# Side-chain replacements in an antibody Fv against a Bacteroidota phosphoribosylpyrophosphate synthetase

The binder covers a highly charged surface of its target, a Bacteroidota phosphoribosylpyrophosphate synthetase, possibly represented here by a single domain. This surface comprises a helix and loop near the C terminus, together with neighboring strands and their loops. All structures and outcomes described here are computed predictions, not measurements.

Target sequence: MTKRSYTSLSEAVNDLVKEGYKENFRSEIDFIKALHSGHTYKPEDLVITEIFRFEGMTNPADSTELFVIETKDGVRGTMVVSFGAKHSQNEDLIRRIEVNRNSF

Starting Fv: VH: QVQLQQPGAELVRPGASVKLSCKASGYTFTDFSINWFKQRPDQGLEWIGRILPYAGLTHYNQKFKDKAILTVDRSSSTAYMQLSSLTSEDSAVYYCTRRGGDPPLRFILHYWGQGTSVTVSS VL: DVVMTQTPLSLPVSLGDQASISCRSSQTLVDSSGNNWLHWYLQKPGQSPKLLIYKASNRASGVPDRFSGSGSGTDFTLKISRVEAEDLGVYFCSQSKDSQPTFGGGTKLEIK

Predicted starting complex, target first:
């Protein structure tokens, strides 16, 4: 098992792209969309294999999570989820995704 | 070492309710959905629904949405299914099950409880 | 719902015989990457189902070589090259292509 540690979101995303996590996922109302391919996924067809958290620079209560994702059909990518005083993405949909960390 | 423990049998009266348990061990309980199935004699398995323990979020087979309620107790790593208004048609073996954790099995039901036999006697 | 149809419903055999079980789905189970989301389980009396074959043709860990799966799309077959006493029980095919998993009605492998 290789542990990863990142100081910034951009560092993490860049490293994961180099490792083959090239898709960018976004949570929509009823599905999760792969932005590069245009494919849509139900939460049960994804797993989260790692989660990285980053605090907001201006307001520490603002945080960003980076989910490392593998799909049932073998696509690898990431999804950025931001938390803040006024906004949250569709948390109910994201909360349906299983977390299943890689074991080696 | 992933284990799902279910009680072996429940004898209940028509019209009553029963709450079936599925105690998980050997993994992080909040990470994986627990799926529930019904199996009557001479019939295949029917999917009732699933619950992801992290947020208690459920997804039901429409056929069972007025019959079954799925819940969890995170502190005891236990999933529950309550069946209500029991009739003889509810007499069956009920299984809890989880997907595999290894990459080849991640989207495939692999770990099964031993099942609880529910008998609704008149 | 994806309907899974198994034949035969009962398969009497002598020990050492070859056995063949068919499963057909009402919808294609192959995804865009070529994976067939069809699985085979064995349920012995008084036990829960145990995974034998996943994704049509891959044996689960500890499953003997005499079990093999084949097929694609909507038509799938499980073969047992030489039936042993420990193989007796009910075989189910199952699909996980759809969000609602479904199972076939089962095939009982039993001694003649």
């Amino acid at each position: 098992m290789t542990k990863r540690s990142y100081t910034s979101l951009s560092e993490a995303v860049n490293d994961l792209v180099k490792e083959g996590y090239k898709e960018n996922f976004r949570s929509e109302i009823d599905f999760i969309k792969a932005l590069h391919s245009g494919h849509t996924y139900k939460p049960e067809d994804l797993v989260i294999t790692e989660i990285f958290r980053f605090e907001g620079m201006t307001n520490p209560a603002d945080s960003t999570e980076l989910f490392v994702i593998e799909t049932k059909d073998g696509v690898r990518g990431t999804m950025v989820v931001s938390f803040g005083a006024k906004h949250s993405q569709n948390e109910d949909l994201i909360r349906r995704i299983e977390v299943n960390r890689n074991s080696f | 070492q992933v284990q799902l423990q279910q009680p072996g049998a429940e004898l209940v009266r028509p019209g009553a309710s029963v709450k079936l348990s599925c105690k998980a061990s050997g993994y992080t309980f909040t990470d994986f959905s627990i799926n529930w199935f019904k199996q009557r004699p001479d019939q295949g398995l029917e999917w009732i629904g699933r619950i992801l323990p992290y947020a208690g979020l459920t997804h039901y087979n429409q056929k069972f949405k007025d019959k079954a309620i799925l819940t969890v107790d995170r502190s005891s790593s236990t999933a529950y299914m309550q069946l209500s208004s029991l009739t003889s048609e509810d007499s069956a073996v009920y299984y809890c099950t989880r997907r595999g954790g290894d990459p080849p099995l991640r989207f495939i039901l692999h770990y099964w409880g031993q099942g609880t036999s529910v008998t609704v006697s008149s | 719902d994806v309907v899974m149809t198994q034949t035969p419903l009962s398969l009497p055999v002598s020990l050492g015989d070859q056995a063949s079980i068919s499963c057909r789905s009402s919808q294609t189970l192959v995804d865009s990457s070529g994976n067939n989301w069809l699985h085979w389980y064995l349920q012995k009396p008084g036990q829960s189902p145990k995974l034998l074959i996943y994704k049509a043709s891959n044996r689960a860990s500890g499953v003997p070589d005499r079990f093999s799966g084949s097929g694609s799309g909507t038509d799938f077959t499980l073969k047992i090259s030489r039936v042993e006493a420990e193989d007796l029980g009910v075989y189910f095919c199952s699909q996980s292509k759809d969000s609602q998993p479904t199972f076939g009605g089962g095939t009982k492998l039993e001694i003649k």

Numbering is sequential along each chain, and binder residues are labeled VH or VL. Initially, VH CDR-H1 lies along target E98 to R101, CDR-H2 rests on the helix bearing target R95 and R96, and CDR-H3 reaches the strands. VL meets target E44, K72 and D73. Each variant is built from and compared with the parent, the best design so far.

## Variant 1

Judged against the parent, L to V at VH position 57 with S to R at VL position 96 confers greatly diminished predicted binding. In the parent, VH L57 rests against target D92, R95 and R96, and the VL S96 backbone hydrogen-bonds to target K72. The variant has no reliable pose. Valine may reach the helix poorly, or arginine may repel the lysine. The parent stays.

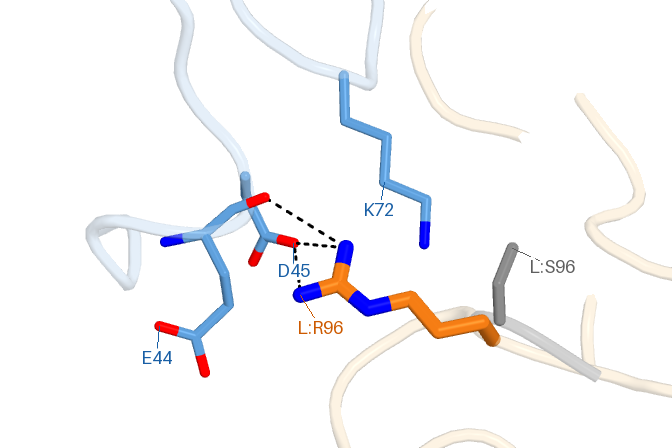
S to R at VL position 96 near target E44, D45 and K72, with the old side chain gray, the new one orange and target residues blue. The close-ups each come from a single predicted structure, whose polar contacts are dashed; only those that persist from model to model count as bonds in the text.

## Variant 2

As a result of F to Y at VH position 32 and Y to R at VH position 54, predicted affinity decreases sharply. The original rings lie against target N100 and R95, respectively. The replacements add a hydroxyl and a positive charge, but without a dependable model of the complex, neither can be singled out. Both are discarded.

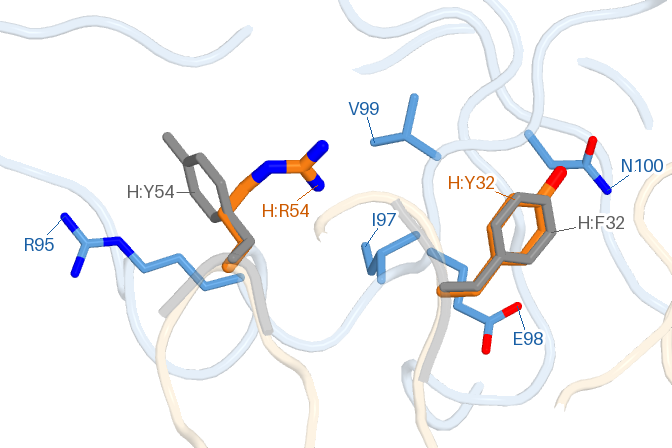
F to Y at VH position 32 and Y to R at VH position 54, overlaid on the parent's pose with target R95 and I97 to N100.

## Variant 3

Following L to I at VH position 52 and Y to R at VH position 54, the complex shows improved predicted binding. VH I52 preserves leucine's packing against target R96. VH R54 only grazes target R95, I97 and V99, and VH R106 loses its packing on target N100. These contacts do not explain the gain, but the tolerance of arginine casts suspicion on VH Y32 in variant 2. This variant becomes the parent.

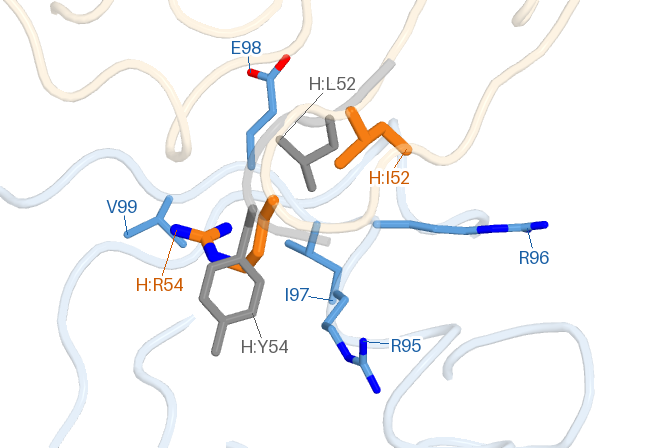
L to I at VH position 52 and Y to R at VH position 54, beside target R95 to V99.

## Variant 4

Relative to the parent, A to E at VH position 55 with F to T at VH position 107 confers much weaker predicted binding. VH A55 touches target R95, while the VH F107 ring nestles among target D45, L46, V47, T71 and K72. The variant cannot be placed with confidence. Threonine is probably too small to cover the ring's site, although glutamate may also contribute. Neither is kept.

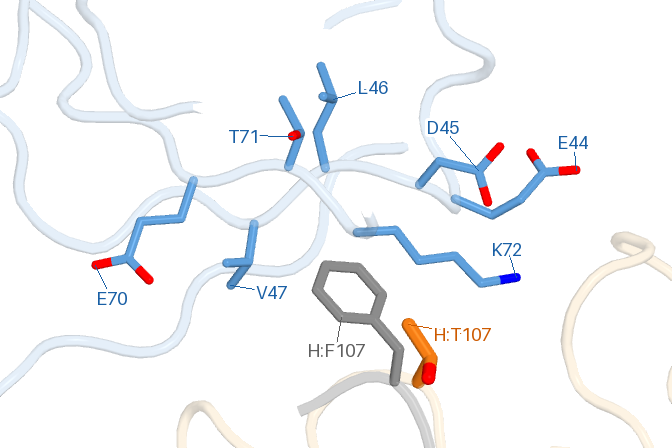
F to T at VH position 107, superimposed on the parent's pose with target E44 to V47 and E70 to K72.

## Variant 5

With F to I at VH position 32 and G to T at VH position 101, predicted affinity increases. VH I32 packs against target E98 as well as N100, and VH T101 retains glycine's backbone hydrogen bond to target N100. Nearby, VH R99 gains a salt bridge to target E98, the VH G100 backbone bonds to target N100, and VH R106 packs on that asparagine again. The pair seems to seat the target loop more closely, and both replacements enter the parent.

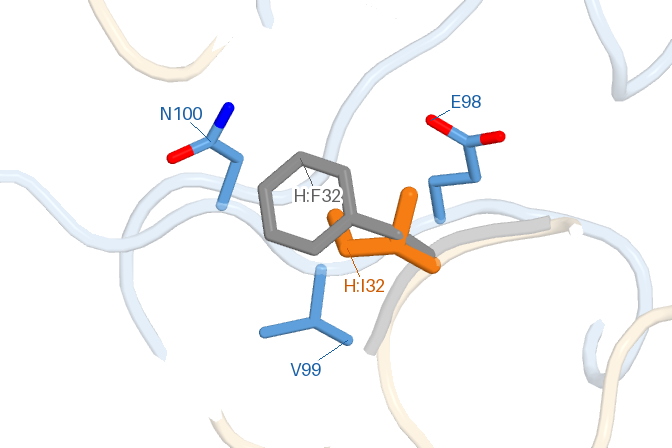
F to I at VH position 32, beside target E98, V99 and N100.

## Variant 6

Following S to T at VL position 32, the complex shows essentially unchanged predicted binding. This CDR-L1 serine only brushes target H39 and D73, and threonine brushes D73 alone. An extra methyl group apparently matters little at the rim of the interface. The parent is retained.

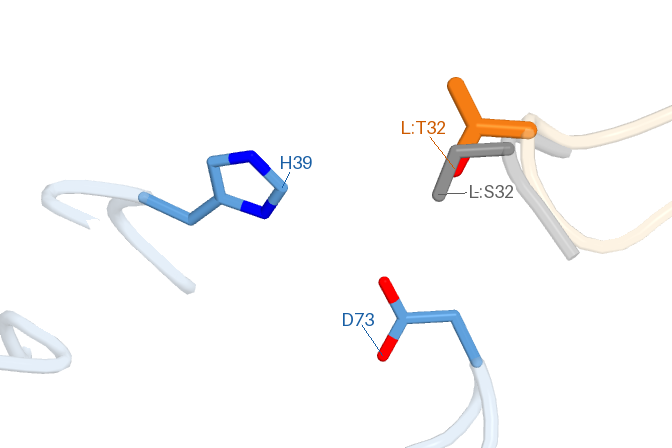
S to T at VL position 32, near target H39 and D73.

## Variant 7

Compared with the parent, R to G at VH position 99 with S to K at VL position 96 confers greatly diminished predicted binding. VH R99 hydrogen-bonds to the target E44 backbone and pairs with target E98, whereas glycine makes no lasting contact. VL K96 keeps the backbone bond to target K72 but brings like charges together.

The hydrogen bonds that VH R54 now makes in the parent, to the backbone of target R95 and I97, also disappear, as does VH A55 packing on target R95. Lost attraction and added repulsion may both contribute. The variant is set aside.

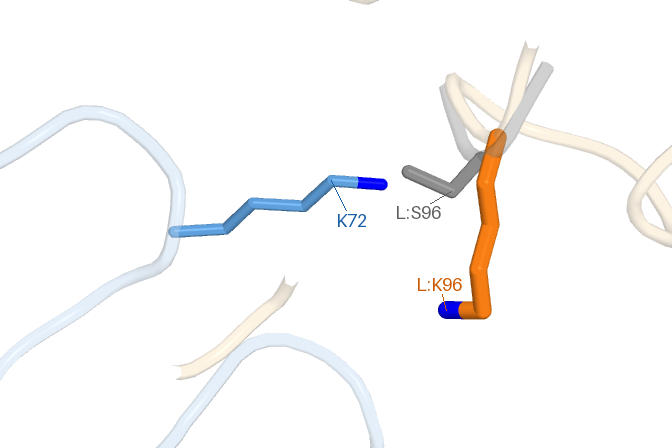
S to K at VL position 96, beside target K72.

## Variant 8

As a result of L to F at VH position 57 and R to S at VH position 99, predicted affinity falls steeply. No credible pose emerges. Phenylalanine may crowd target D92 and R96, where leucine packs, and serine lacks the charge and reach with which arginine links target E44 and E98. The parent stands.

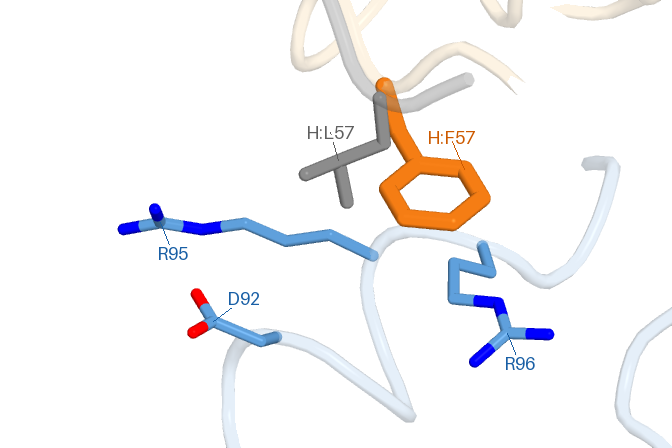
L to F at VH position 57, with target D92, R95 and R96.

## Variant 9

Following R to Q at VH position 99, the complex shows severely impaired predicted binding. Its geometry becomes uncertain. Glutamine can donate hydrogen bonds, but it is shorter and cannot form the salt bridge to target E98. This isolated replacement suggests that losing the arginine could suffice to explain variants 7 and 8. VH R99 stays.

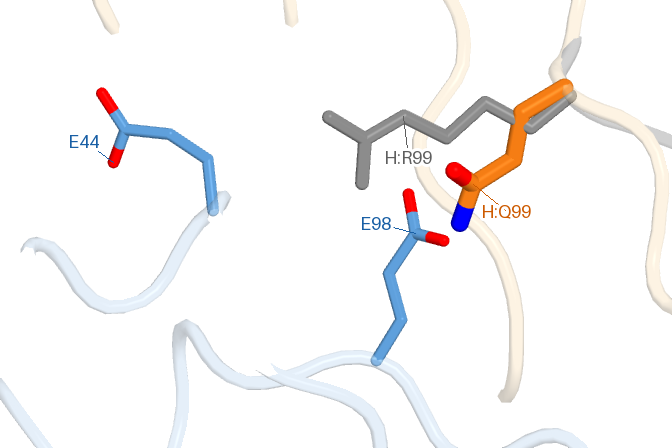
R to Q at VH position 99, laid over the parent's pose with target E44 and E98.

## Variant 10

Judged against the parent, R to Y at VH position 50 with S to V at VL position 96 confers diminished predicted binding. The parent's VH R50 forms a salt bridge with target E44, while tyrosine only skims target E44 and R96. VL V96 preserves the backbone bond to target K72, making the lost charge pair the likelier cause. VH A55 packing on target R95 and the VH T101 bond to target N100 also lapse. Neither replacement is kept.

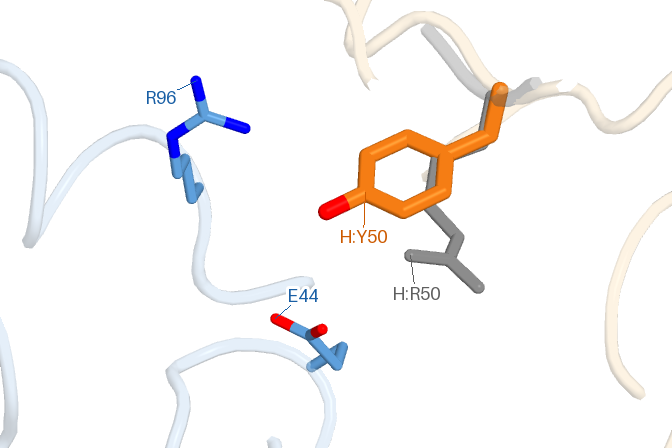
R to Y at VH position 50, near target E44 and R96.

## Variant 11

As a result of R to Y at VH position 106, predicted affinity decreases greatly. This CDR-H3 arginine forms a salt bridge with target E70, packs on target N100, and hydrogen-bonds to the N100 backbone and to N102. The variant yields no trustworthy pose, plausibly because a rigid, neutral ring cannot tie the strand and loop together in this way. The arginine is retained.

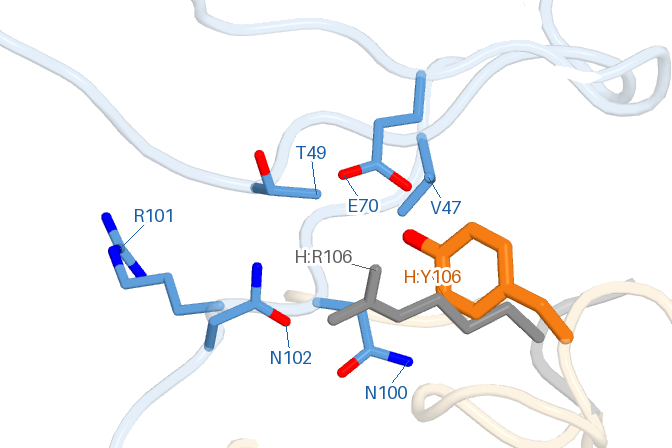
R to Y at VH position 106, overlaid on the parent's pose with target V47, T49, E70 and N100 to N102.

## Variant 12

Following I to Y at VH position 32 and R to N at VH position 106, the complex shows badly impaired predicted binding. Its arrangement is again unresolved. Asparagine is polar but short and uncharged, making it an unlikely partner for target E70. Tyrosine may also disturb the packing that isoleucine makes with target E98 and N100. The parent is unchanged.

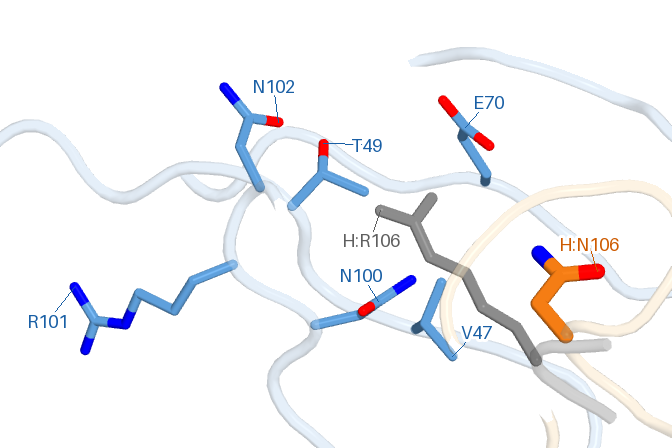
R to N at VH position 106, with target V47, T49, E70 and N100 to N102.

## Variant 13

Relative to the parent, A to V at VH position 55 confers improved predicted binding. Both residues pack against target R95, and valine probably covers more of that arginine's hydrocarbon stem. The gain comes despite loss of the VH T101 backbone bond to target N100. This variant becomes the parent.

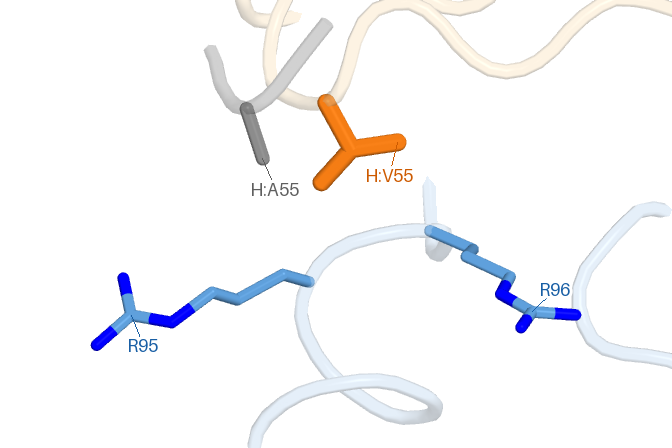
A to V at VH position 55, beside target R95 and R96.

## Variant 14

With I to Y at VH position 32 and I to R at VH position 52, predicted affinity drops sharply. VH Y32 packs on and hydrogen-bonds to target N100 but gives up target E98. VH R52 still lies against target R96, a potentially repulsive pairing. The binder shifts, losing the VH R50 salt bridge to target E44 and both the packing and the hydrogen bond of VH R54 with target R95. Either replacement could be responsible, and neither is kept.

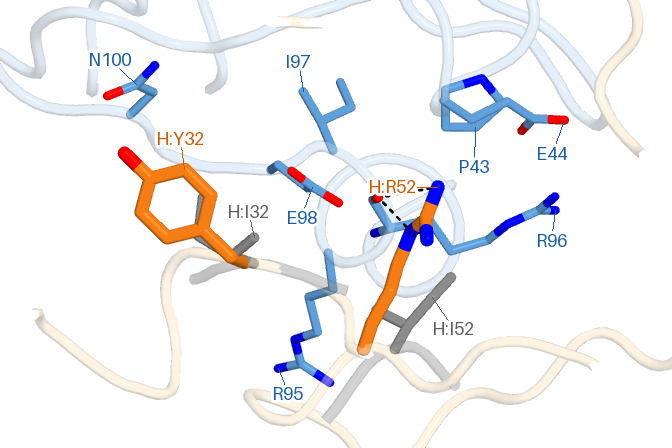
I to R at VH position 52 and I to Y at VH position 32, with target P43, E44, R95 to E98 and N100.

## Variant 15

Following D to T at VH position 31 and T to V at VH position 101, the complex shows greatly impaired predicted binding. VH T31 still packs on target V99, but a side-chain hydrogen bond to that residue's backbone replaces aspartate's backbone-to-backbone bond. VH V101 packs on and bonds to target N100, which threonine scarcely touches.

However, VH R54 loses its bonds to the backbone of target R95 and I97, and VH R106 loses its packing on target N100. These indirect losses may outweigh the local gains. The parent stays.

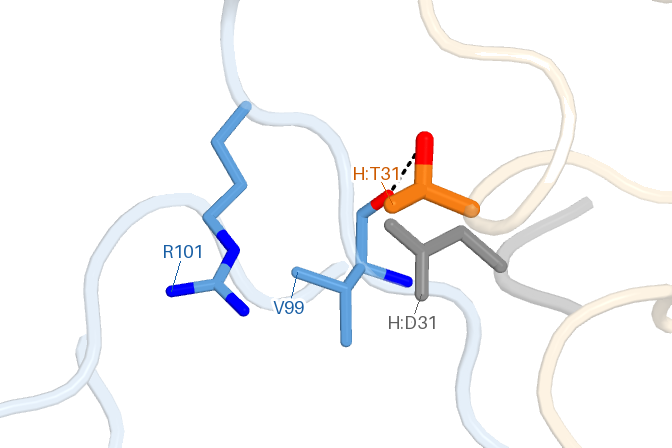
D to T at VH position 31, near target V99 and R101.

## The resulting design

Variant 13 is the best overall, with a confidently modelled interface and far better predicted binding than the starting Fv. It carries VH I32, I52, R54, V55 and T101, with VL unchanged.

Its sequence: VH: QVQLQQPGAELVRPGASVKLSCKASGYTFTDISINWFKQRPDQGLEWIGRIIPRVGLTHYNQKFKDKAILTVDRSSSTAYMQLSSLTSEDSAVYYCTRRGTDPPLRFILHYWGQGTSVTVSS VL: DVVMTQTPLSLPVSLGDQASISCRSSQTLVDSSGNNWLHWYLQKPGQSPKLLIYKASNRASGVPDRFSGSGSGTDFTLKISRVEAEDLGVYFCSQSKDSQPTFGGGTKLEIK

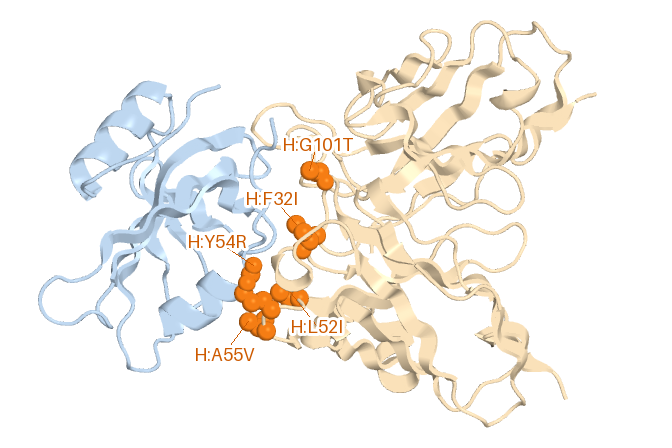
The complete complex, with the target pale blue, the binder pale orange and side chains that differ from the start as orange spheres.

## What this target wants from a binder

The predictions favor long, positive side chains facing the target's glutamates: VH R99 for E98 and VH R106 for E70, each supported by a single replacement, and probably VH R50 for E44. They also favor keeping the VH F107 ring against the strands, although it is never tested alone.

Along the target helix, the favored design places aliphatic VH I52, V55 and L57 against R95 and R96, while VH R54 bonds to the target backbone. Along the adjoining loop, VH D31, I32, S33 and G100 hold target E98 to N100. VL adds W37 packing and S96 and K97 backbone bonds at target K72.

The clearest change to avoid is replacing VH R99 or R106 with a neutral residue. On evidence from paired replacements only, the predictions also disfavor tyrosine at VH 32 and positive charge at VH 52 or VL 96, where the target already presents R96 and K72.